# Reading a Binder Against a Pyridoxamine 5'-Phosphate Oxidase Family Protein

The surface covered here is mixed and strongly charged. Helices of the target offer both arginines and glutamates, neighbouring strands add a histidine, a tyrosine and another arginine, and loops fill the gaps with small, polar and aromatic residues. The target is a bacterial pyridoxamine 5'-phosphate oxidase family protein; the binder is a 68-residue minibinder. Structures and outcomes alike are computed from modelled interfaces, not measured by experiment.

Target sequence: MDNNYFERGKQVLEENFGHMVEMCLASTANNNLSIRDLHAVYIDGKVYVLSRNGNKLMHDIAICPNVALCHGPHSMLGTARSIGHPAEPQNALIRKRLKREFSLDYDEYVDESNPDMRIVEITLTHAETYTRYHHYDIDFVAQTTVRDHTQPAFIYR

Starting binder sequence: MSKEEKEFLKYVFEQEKKIKELRERLKQDDISGEESKEIYRELARLSDVIYDMLPEDLFQEFVRQKKA

Computed backbone of the complex, before any changes:
Amino acid sequence: MDNNYFERGKQVLEENFGHMVEMCLASTANNNLSIRDLHAVYIDGKVYVLSRNGNKLMHDIAICPNVALCHGPHSMLGTARSIGHPAEPQNALIRKRLKREFSLDYDEYVDESNPDMRIVEITLTHAETYTRYHHYDIDFVAQTTVRDHTQPAFIYR
Amino acid sequence: MSKEEKEFLKYVFEQEKKIKELRERLKQDDISGEESKEIYRELARLSDVIYDMLPEDLFQEFVRQKKA
């Protein structure tokens, strides 16, 4: 469809969040909301964060996997799951990428000798992101994206 | 196309070449997190020229010439 910007919207997300960005992440369980700041990296329709088994985030996503993230005017919705300890063999590629993008913060915040360390994978269902000139409203489920012109008021919603 | 439009498309293709070089750099094992961050910022700036600033008719010509 001539006005479907899905591939461009994904490119914009990668450009904005393919490196480490501190994001606010909201989780929910039993009609309670919880929110915290954490380090995140966007890779190909997914967001990766680090957590520890037994904390509030891990408890919440075990009950309700729906999460929301934001950074400035950008927002993301998705479903979260634990993919296990960073040192597990199936996590070797994502661990390498996270060590790169988190850099010194990985060494300060990730104790791989702690058996409670977890990678959380968030599969995006929806995102809103921006370039200087355009706003992208991305539906990952339908694989559609609407592009609009960016206005200063839209940046600060 | 006017001469000015042809020269602008040449500039656009030069930016696309730089984008490709930066994406190849991102694949290298020796890249640091700080360099990765700088590359993504530069990619965003360069892609604005191609995908967000071009008038539609010039963008379609860019796409046509890229396939040739």

In the starting model, helix 1 of the binder places Arg23 against the target's Glu14 and Glu15. The loop after it sets Asp29 against target Lys96. Helix 2 does most of the rest, with binder Asp52 forming a salt bridge to target Arg8. Each variant below is compared with the best design so far, which at first is this one.

## 1. Tyr40Gln

Could you say whether the Tyr40Gln variant binds the target less or more avidly than the best design so far? Far less avidly, the model predicts, so the starting design stays. Tyr40, on helix 2 of the binder, lies against the target's Glu14, Glu15, Gly18 and His19 and hydrogen-bonds to its Arg97. With Gln40 the model finds no trustworthy placement, so there are no new contacts to read. Glutamine is polar but has no aromatic ring, and losing that broad surface probably hurts.

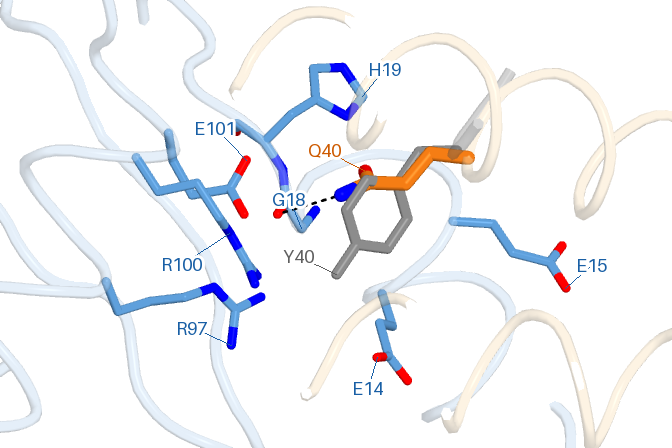
Close-up of Tyr40Gln, old side chain gray and new one orange, with target residues Glu14, Glu15, Gly18, His19, Arg97, Arg100 and Glu101 in blue. Dashes in these pictures mark polar contacts in a single prediction; the text follows the consensus of the predictions, so the two can differ.

## 2. Gln28Glu with Ser36Met

Judge the variant carrying Gln28Glu and Ser36Met: does binding to the target drop? Yes, by a large predicted margin, and neither edit is kept. In the binder's loop, residue 28 goes from grazing target Arg100 to a backbone hydrogen bond with it. On helix 2, Ser36 gives up its hydrogen bond to target Glu101, and Met36 lies against Arg100 instead. Methionine's side chain cannot replace a hydroxyl's hydrogen bond, which may contribute, but the pair was not separated. New salt bridges from binder Asp29 and Asp48 to target arginines evidently do not compensate.

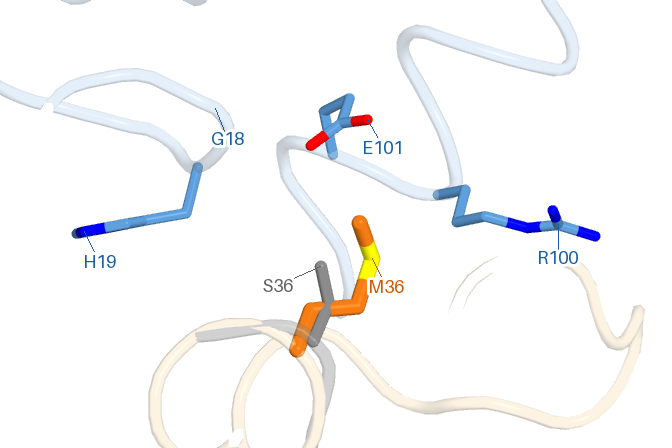
Close-up of Ser36Met, with target residues Gly18, His19, Arg100 and Glu101.

## 3. Glu56Asp

Set beside the best design so far, does the Glu56Asp version improve binding to the target? Yes, it is predicted to bind better, and it becomes the best design so far. Glu56, on helix 3 of the binder, has no lasting contact with the target. Asp56 hydrogen-bonds to target Tyr5 and forms a salt bridge with target Arg147. The charge is the same, so the shorter side chain probably suits this spot better. Binder Asp48 also gains a hydrogen bond to the backbone of target Arg132.

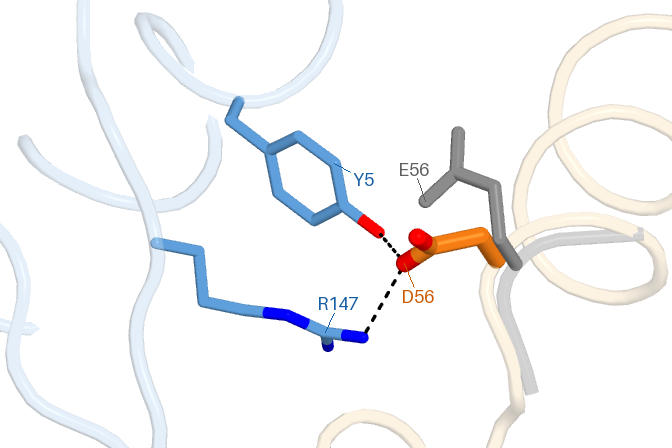
Close-up of Glu56Asp, the old binder laid onto the new pose, with target residues Tyr5 and Arg147.

## 4. Val12Thr

After Val12Thr, how well does this binder bind? Probably about as well as before, so the edit is not carried forward. Position 12, on helix 1 of the binder, has no stable contact with the target as either valine or threonine. The two are similar in size, and a little added polarity away from the interface would be expected to matter little. Binder Phe59 does come to rest on target Arg8, without a visible benefit.

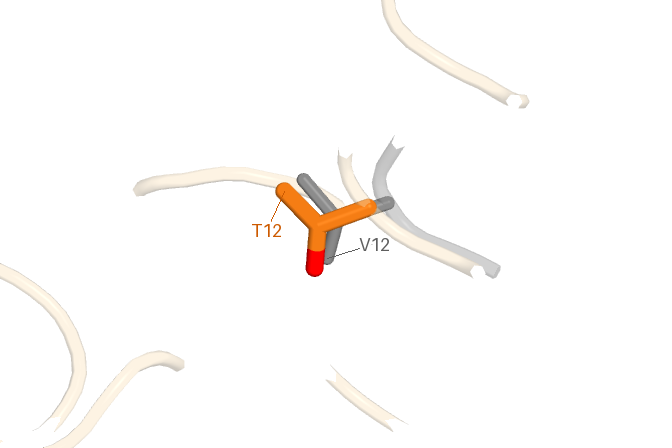
Close-up of Val12Thr, where no target residue is close enough to be drawn.

## 5. Phe59Tyr

Is binding to the target worse or better with Phe59Tyr? Better, according to the prediction, and the edit is kept alongside Asp56. On helix 3 of the binder, Phe59 rests on the target's Asn4 and Tyr5. Tyr59 keeps those contacts, adds target Arg8, and hydrogen-bonds to the backbone of Asn4. Tyrosine keeps the aromatic ring and adds a polar hydroxyl, which plausibly suits a patch that is partly polar.

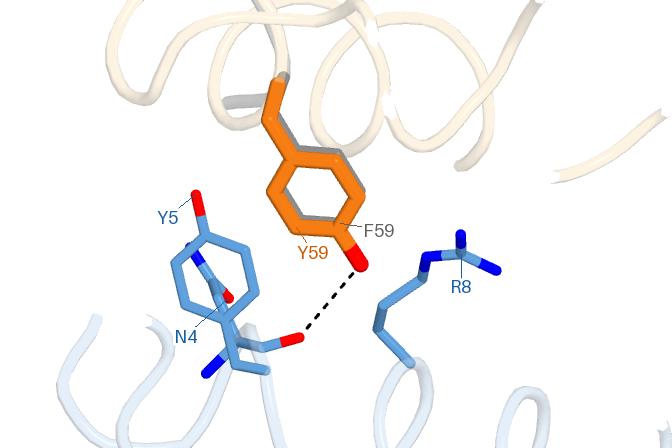
Close-up of Phe59Tyr, with target residues Asn4, Tyr5 and Arg8.

## 6. Leu26Glu with Leu43Gln

Is the variant with Leu26Glu and Leu43Gln likely to gain or lose affinity for the target? Likely to lose a great deal, so both leucines stay. Leu26, on helix 1 of the binder, hydrogen-bonds to target Arg100 through its backbone; Leu43, on helix 2, only grazes target Glu15. Neither replacement yields a pose reliable enough to interpret. Two greasy side chains become polar or charged, which may upset packing within the binder, but which edit matters more is unresolved.

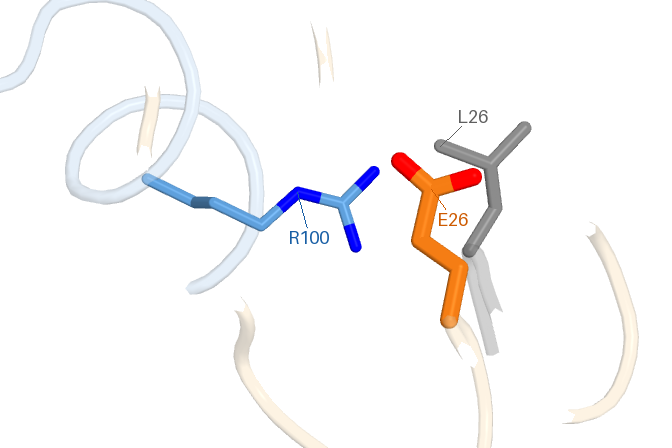
Close-up of Leu26Glu, the variant laid onto the earlier design's pose, with target residue Arg100.

## 7. Glu16Asp with Arg45Glu

Would you expect the variant with Glu16Asp and Arg45Glu to bind the target more or less avidly than the best design so far? Less avidly, by prediction, and the edits are dropped. Position 16 on helix 1 and position 45 on helix 2 of the binder have no lasting target contact before or after. Elsewhere, binder Asp48 loses its hydrogen bond to the backbone of target Arg132. Arg45Glu reverses a charge, which might act at a distance, but the contacts do not settle the cause.

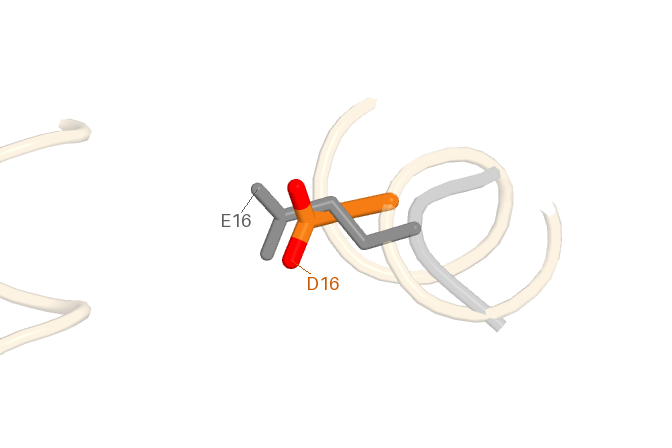
Close-up of Glu16Asp, where no target residue is close enough to be drawn.

## 8. Ile31Val

Consider the Ile31Val variant: does binding to the target drop? No, it is predicted to hold steady, and the best design so far is unchanged. Residue 31, in the binder's loop, rests on target Arg100 as isoleucine and still does as valine. Both are nonpolar and differ little in size, which probably explains the tie. Binder Ser36 also moves against Arg100, with no clear gain.

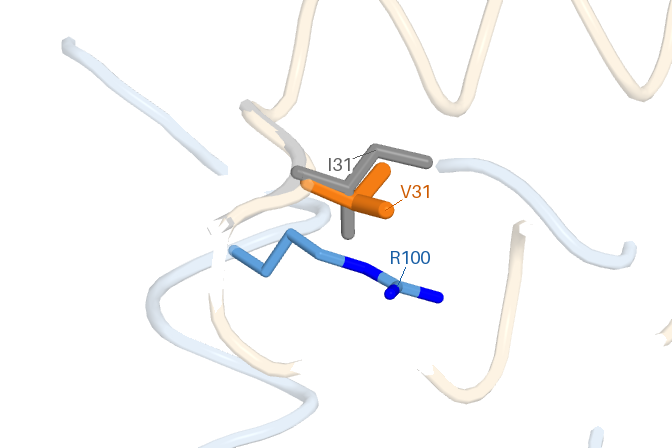
Close-up of Ile31Val, with target residue Arg100.

## 9. Leu43Ile

Compared with the best design so far, has the Leu43Ile version improved binding to the target? No, binding is predicted to decline sharply, and Leu43 stays. On helix 2 of the binder, Leu43 merely grazes target Glu15, while Ile43 sits more firmly against it. That local gain does not explain the result. Isoleucine matches leucine in size but branches differently, so it may fit less well inside the binder. Binder Asp48 also loses its hydrogen bond to the backbone of target Arg132.

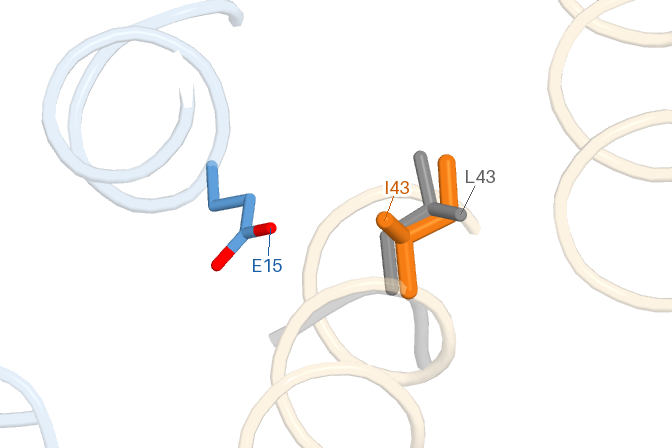
Close-up of Leu43Ile, with target residue Glu15.

## 10. Ile31Val with Ile50Ser

With Ile31Val and Ile50Ser together, how well does this binder bind? Probably better than before, and the pair is carried forward as the best design so far. Val31 still rests on target Arg100. Position 50, on helix 2 of the binder, has no steady target contact as isoleucine or as serine. Since Ile31Val alone makes no clear difference, Ile50Ser may matter more, perhaps because serine is smaller and more polar, but the contacts do not show how.

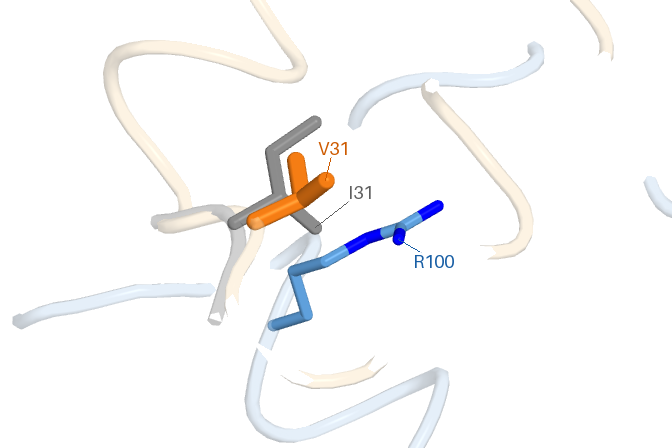
Close-up of Ile31Val, with target residue Arg100.

## 11. Val31Ile

Is binding to the target better or worse with Val31Ile, which keeps Ser50? Neither; it is predicted to be about the same, and Val31 stays. Either side chain at this loop position of the binder lies against target Arg100. Their similar size and nonpolar character probably make them interchangeable, which strengthens the hint that Ser50 accounts for most of the previous gain.

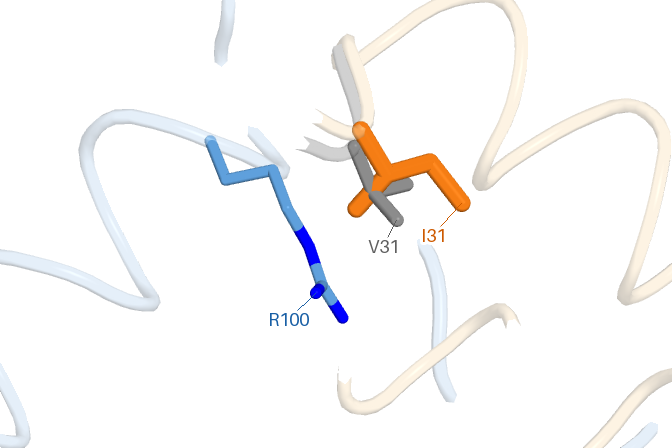
Close-up of Val31Ile, with target residue Arg100.

## 12. Tyr59Phe

Does the Tyr59Phe variant look likely to gain or lose affinity for the target? Likely neither; affinity is predicted to hold, and Tyr59 stays. Phe59 loses the hydrogen bond to the backbone of target Asn4 but still rests on target Asn4, Tyr5 and Arg8. The shared aromatic ring probably does most of the work here, and the hydroxyl's benefit looks less certain than it did when tyrosine was introduced.

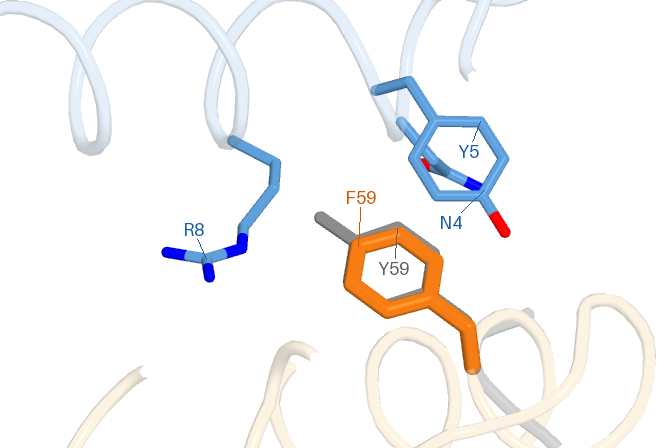
Close-up of Tyr59Phe, with target residues Asn4, Tyr5 and Arg8.

## 13. Asp48Leu with Asp56Glu

Does the variant with Asp48Leu and Asp56Glu bind the target less or more avidly than the best design so far? Far less avidly, on the model's reckoning, so both aspartates stay. On helix 2 of the binder, Asp48 hydrogen-bonds to the backbone of target Arg132 and forms a salt bridge with target Arg157. On helix 3, Asp56 pairs with target Tyr5 and Arg147. The variant gives no dependable pose. Leucine has no charge to offer Arg157, a likely part of the loss, though the edits came together.

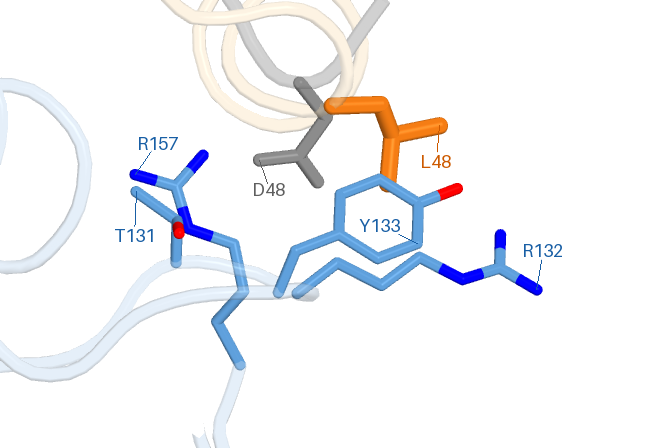
Close-up of Asp48Leu, the variant laid onto the earlier design's pose, with target residues Thr131, Arg132, Tyr133 and Arg157.

## 14. Gly33Glu

Take the Gly33Glu variant: does binding to the target drop? Yes, steeply, according to the prediction, and the glycine stays. Gly33, at the binder's helix 2, lightly touches target His19, Arg100 and Ser103. Glu33 lies against Ser103, while binder Lys37 leaves His19 and binder Asp48 loses its contacts with target Arg132. The larger side chain probably crowds a close approach.

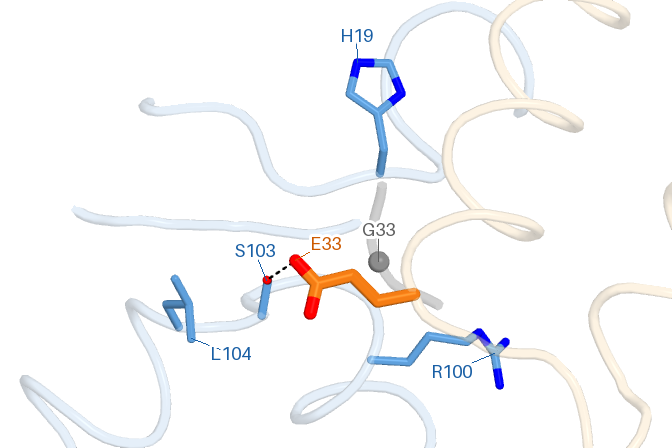
Close-up of Gly33Glu, with target residues His19, Arg100, Ser103 and Leu104.

## 15. Ser47Gln with Leu54Asp

Do Ser47Gln and Leu54Asp together improve binding to the target over the best design so far? No, it is predicted to decline heavily, and neither is kept. On helix 2 of the binder, Ser47 hydrogen-bonds to target Arg8 and Glu15; Gln47 keeps Glu15, trades Arg8 for Asn16, and leans on Thr131. In the following loop, residue 54 loses its backbone hydrogen bond to target Arg147. The whole pose shifts, and binder Asp48 loses its salt bridge with target Arg157. Glutamine's extra size may push the binder away, but the edits cannot be separated.

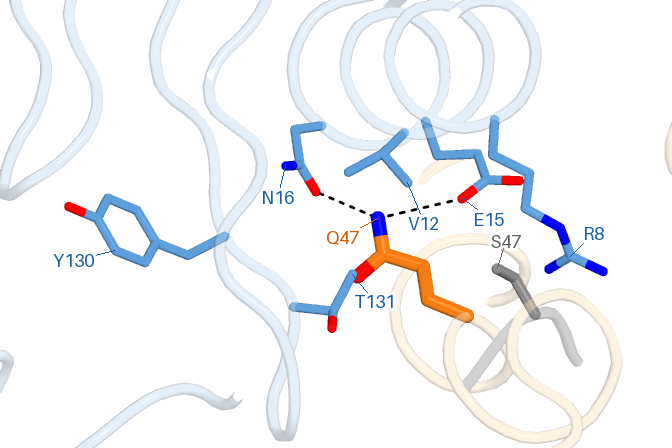
Close-up of Ser47Gln, with target residues Arg8, Val12, Glu15, Asn16, Tyr130 and Thr131.

## 16. Asp48Asn with Gln60Val

After Asp48Asn and Gln60Val, how well does this binder bind? Probably much less well than before, so the best design so far stands. Asp48 again starts with its salt bridge to target Arg157 and its hydrogen bond to the backbone of target Arg132, while Gln60, on helix 3 of the binder, only brushes target Asn4. No dependable pose emerges. Asparagine is close to aspartate in size but uncharged, so the lost charge is a plausible cause, with Gln60Val an unseparated companion.

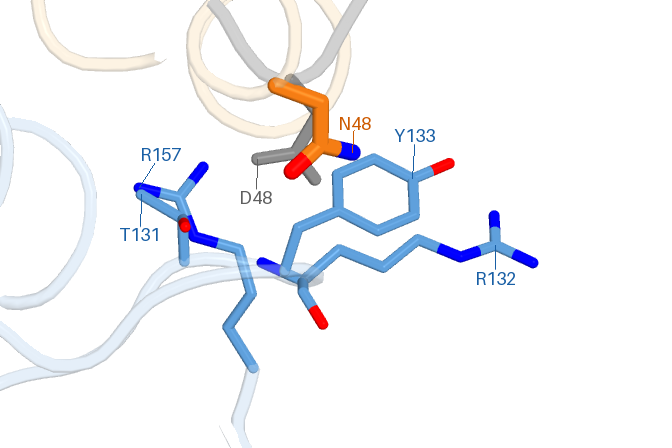
Close-up of Asp48Asn, the variant laid onto the earlier design's pose, with target residues Thr131, Arg132, Tyr133 and Arg157.

## What this target wants from a binder

The overall best design is the one carrying Glu56Asp, Phe59Tyr, Ile31Val and Ile50Ser, and it is predicted to bind far better than the start.

Final binder sequence: MSKEEKEFLKYVFEQEKKIKELRERLKQDDVSGEESKEIYRELARLSDVSYDMLPDDLYQEFVRQKKA

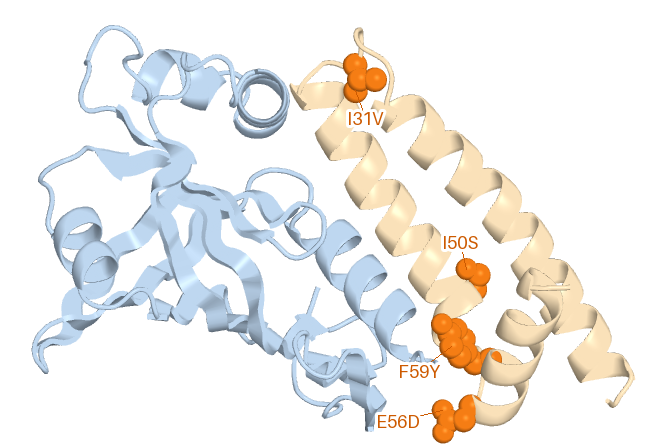
The whole final complex, target pale blue and binder pale orange, with the side chains that differ from the start as orange spheres.

The predictions favor short acids facing the target's arginines. Aspartate at binder position 56 does better than glutamate, reaching target Tyr5 and Arg147. Asp48, opposite Arg132 and Arg157, looks worth keeping, though both of its replacements came with a second edit. Asp52, facing Arg8, was never varied.

They also favor aromatic rings at two places. Tyr40 covers the patch around target Glu14 and His19, and glutamine does not replace it. Position 59 wants a ring against target Asn4, Tyr5 and Arg8; tyrosine is a reasonable choice, but phenylalanine may serve as well. At position 31, valine and isoleucine are equally acceptable against Arg100.

Some positions call for restraint. Gly33 is best left small, and Leu43 left as leucine even though it hardly meets the target. Ser36, Ser47, Leu26 and Leu54 are safer unchanged, with the caution that each was altered only alongside another edit. Serine at position 50 appears helpful for reasons the contacts do not reveal. Above all, the predictions advise against bulk where the chains run close, and against counting new contacts as proof of a better binder.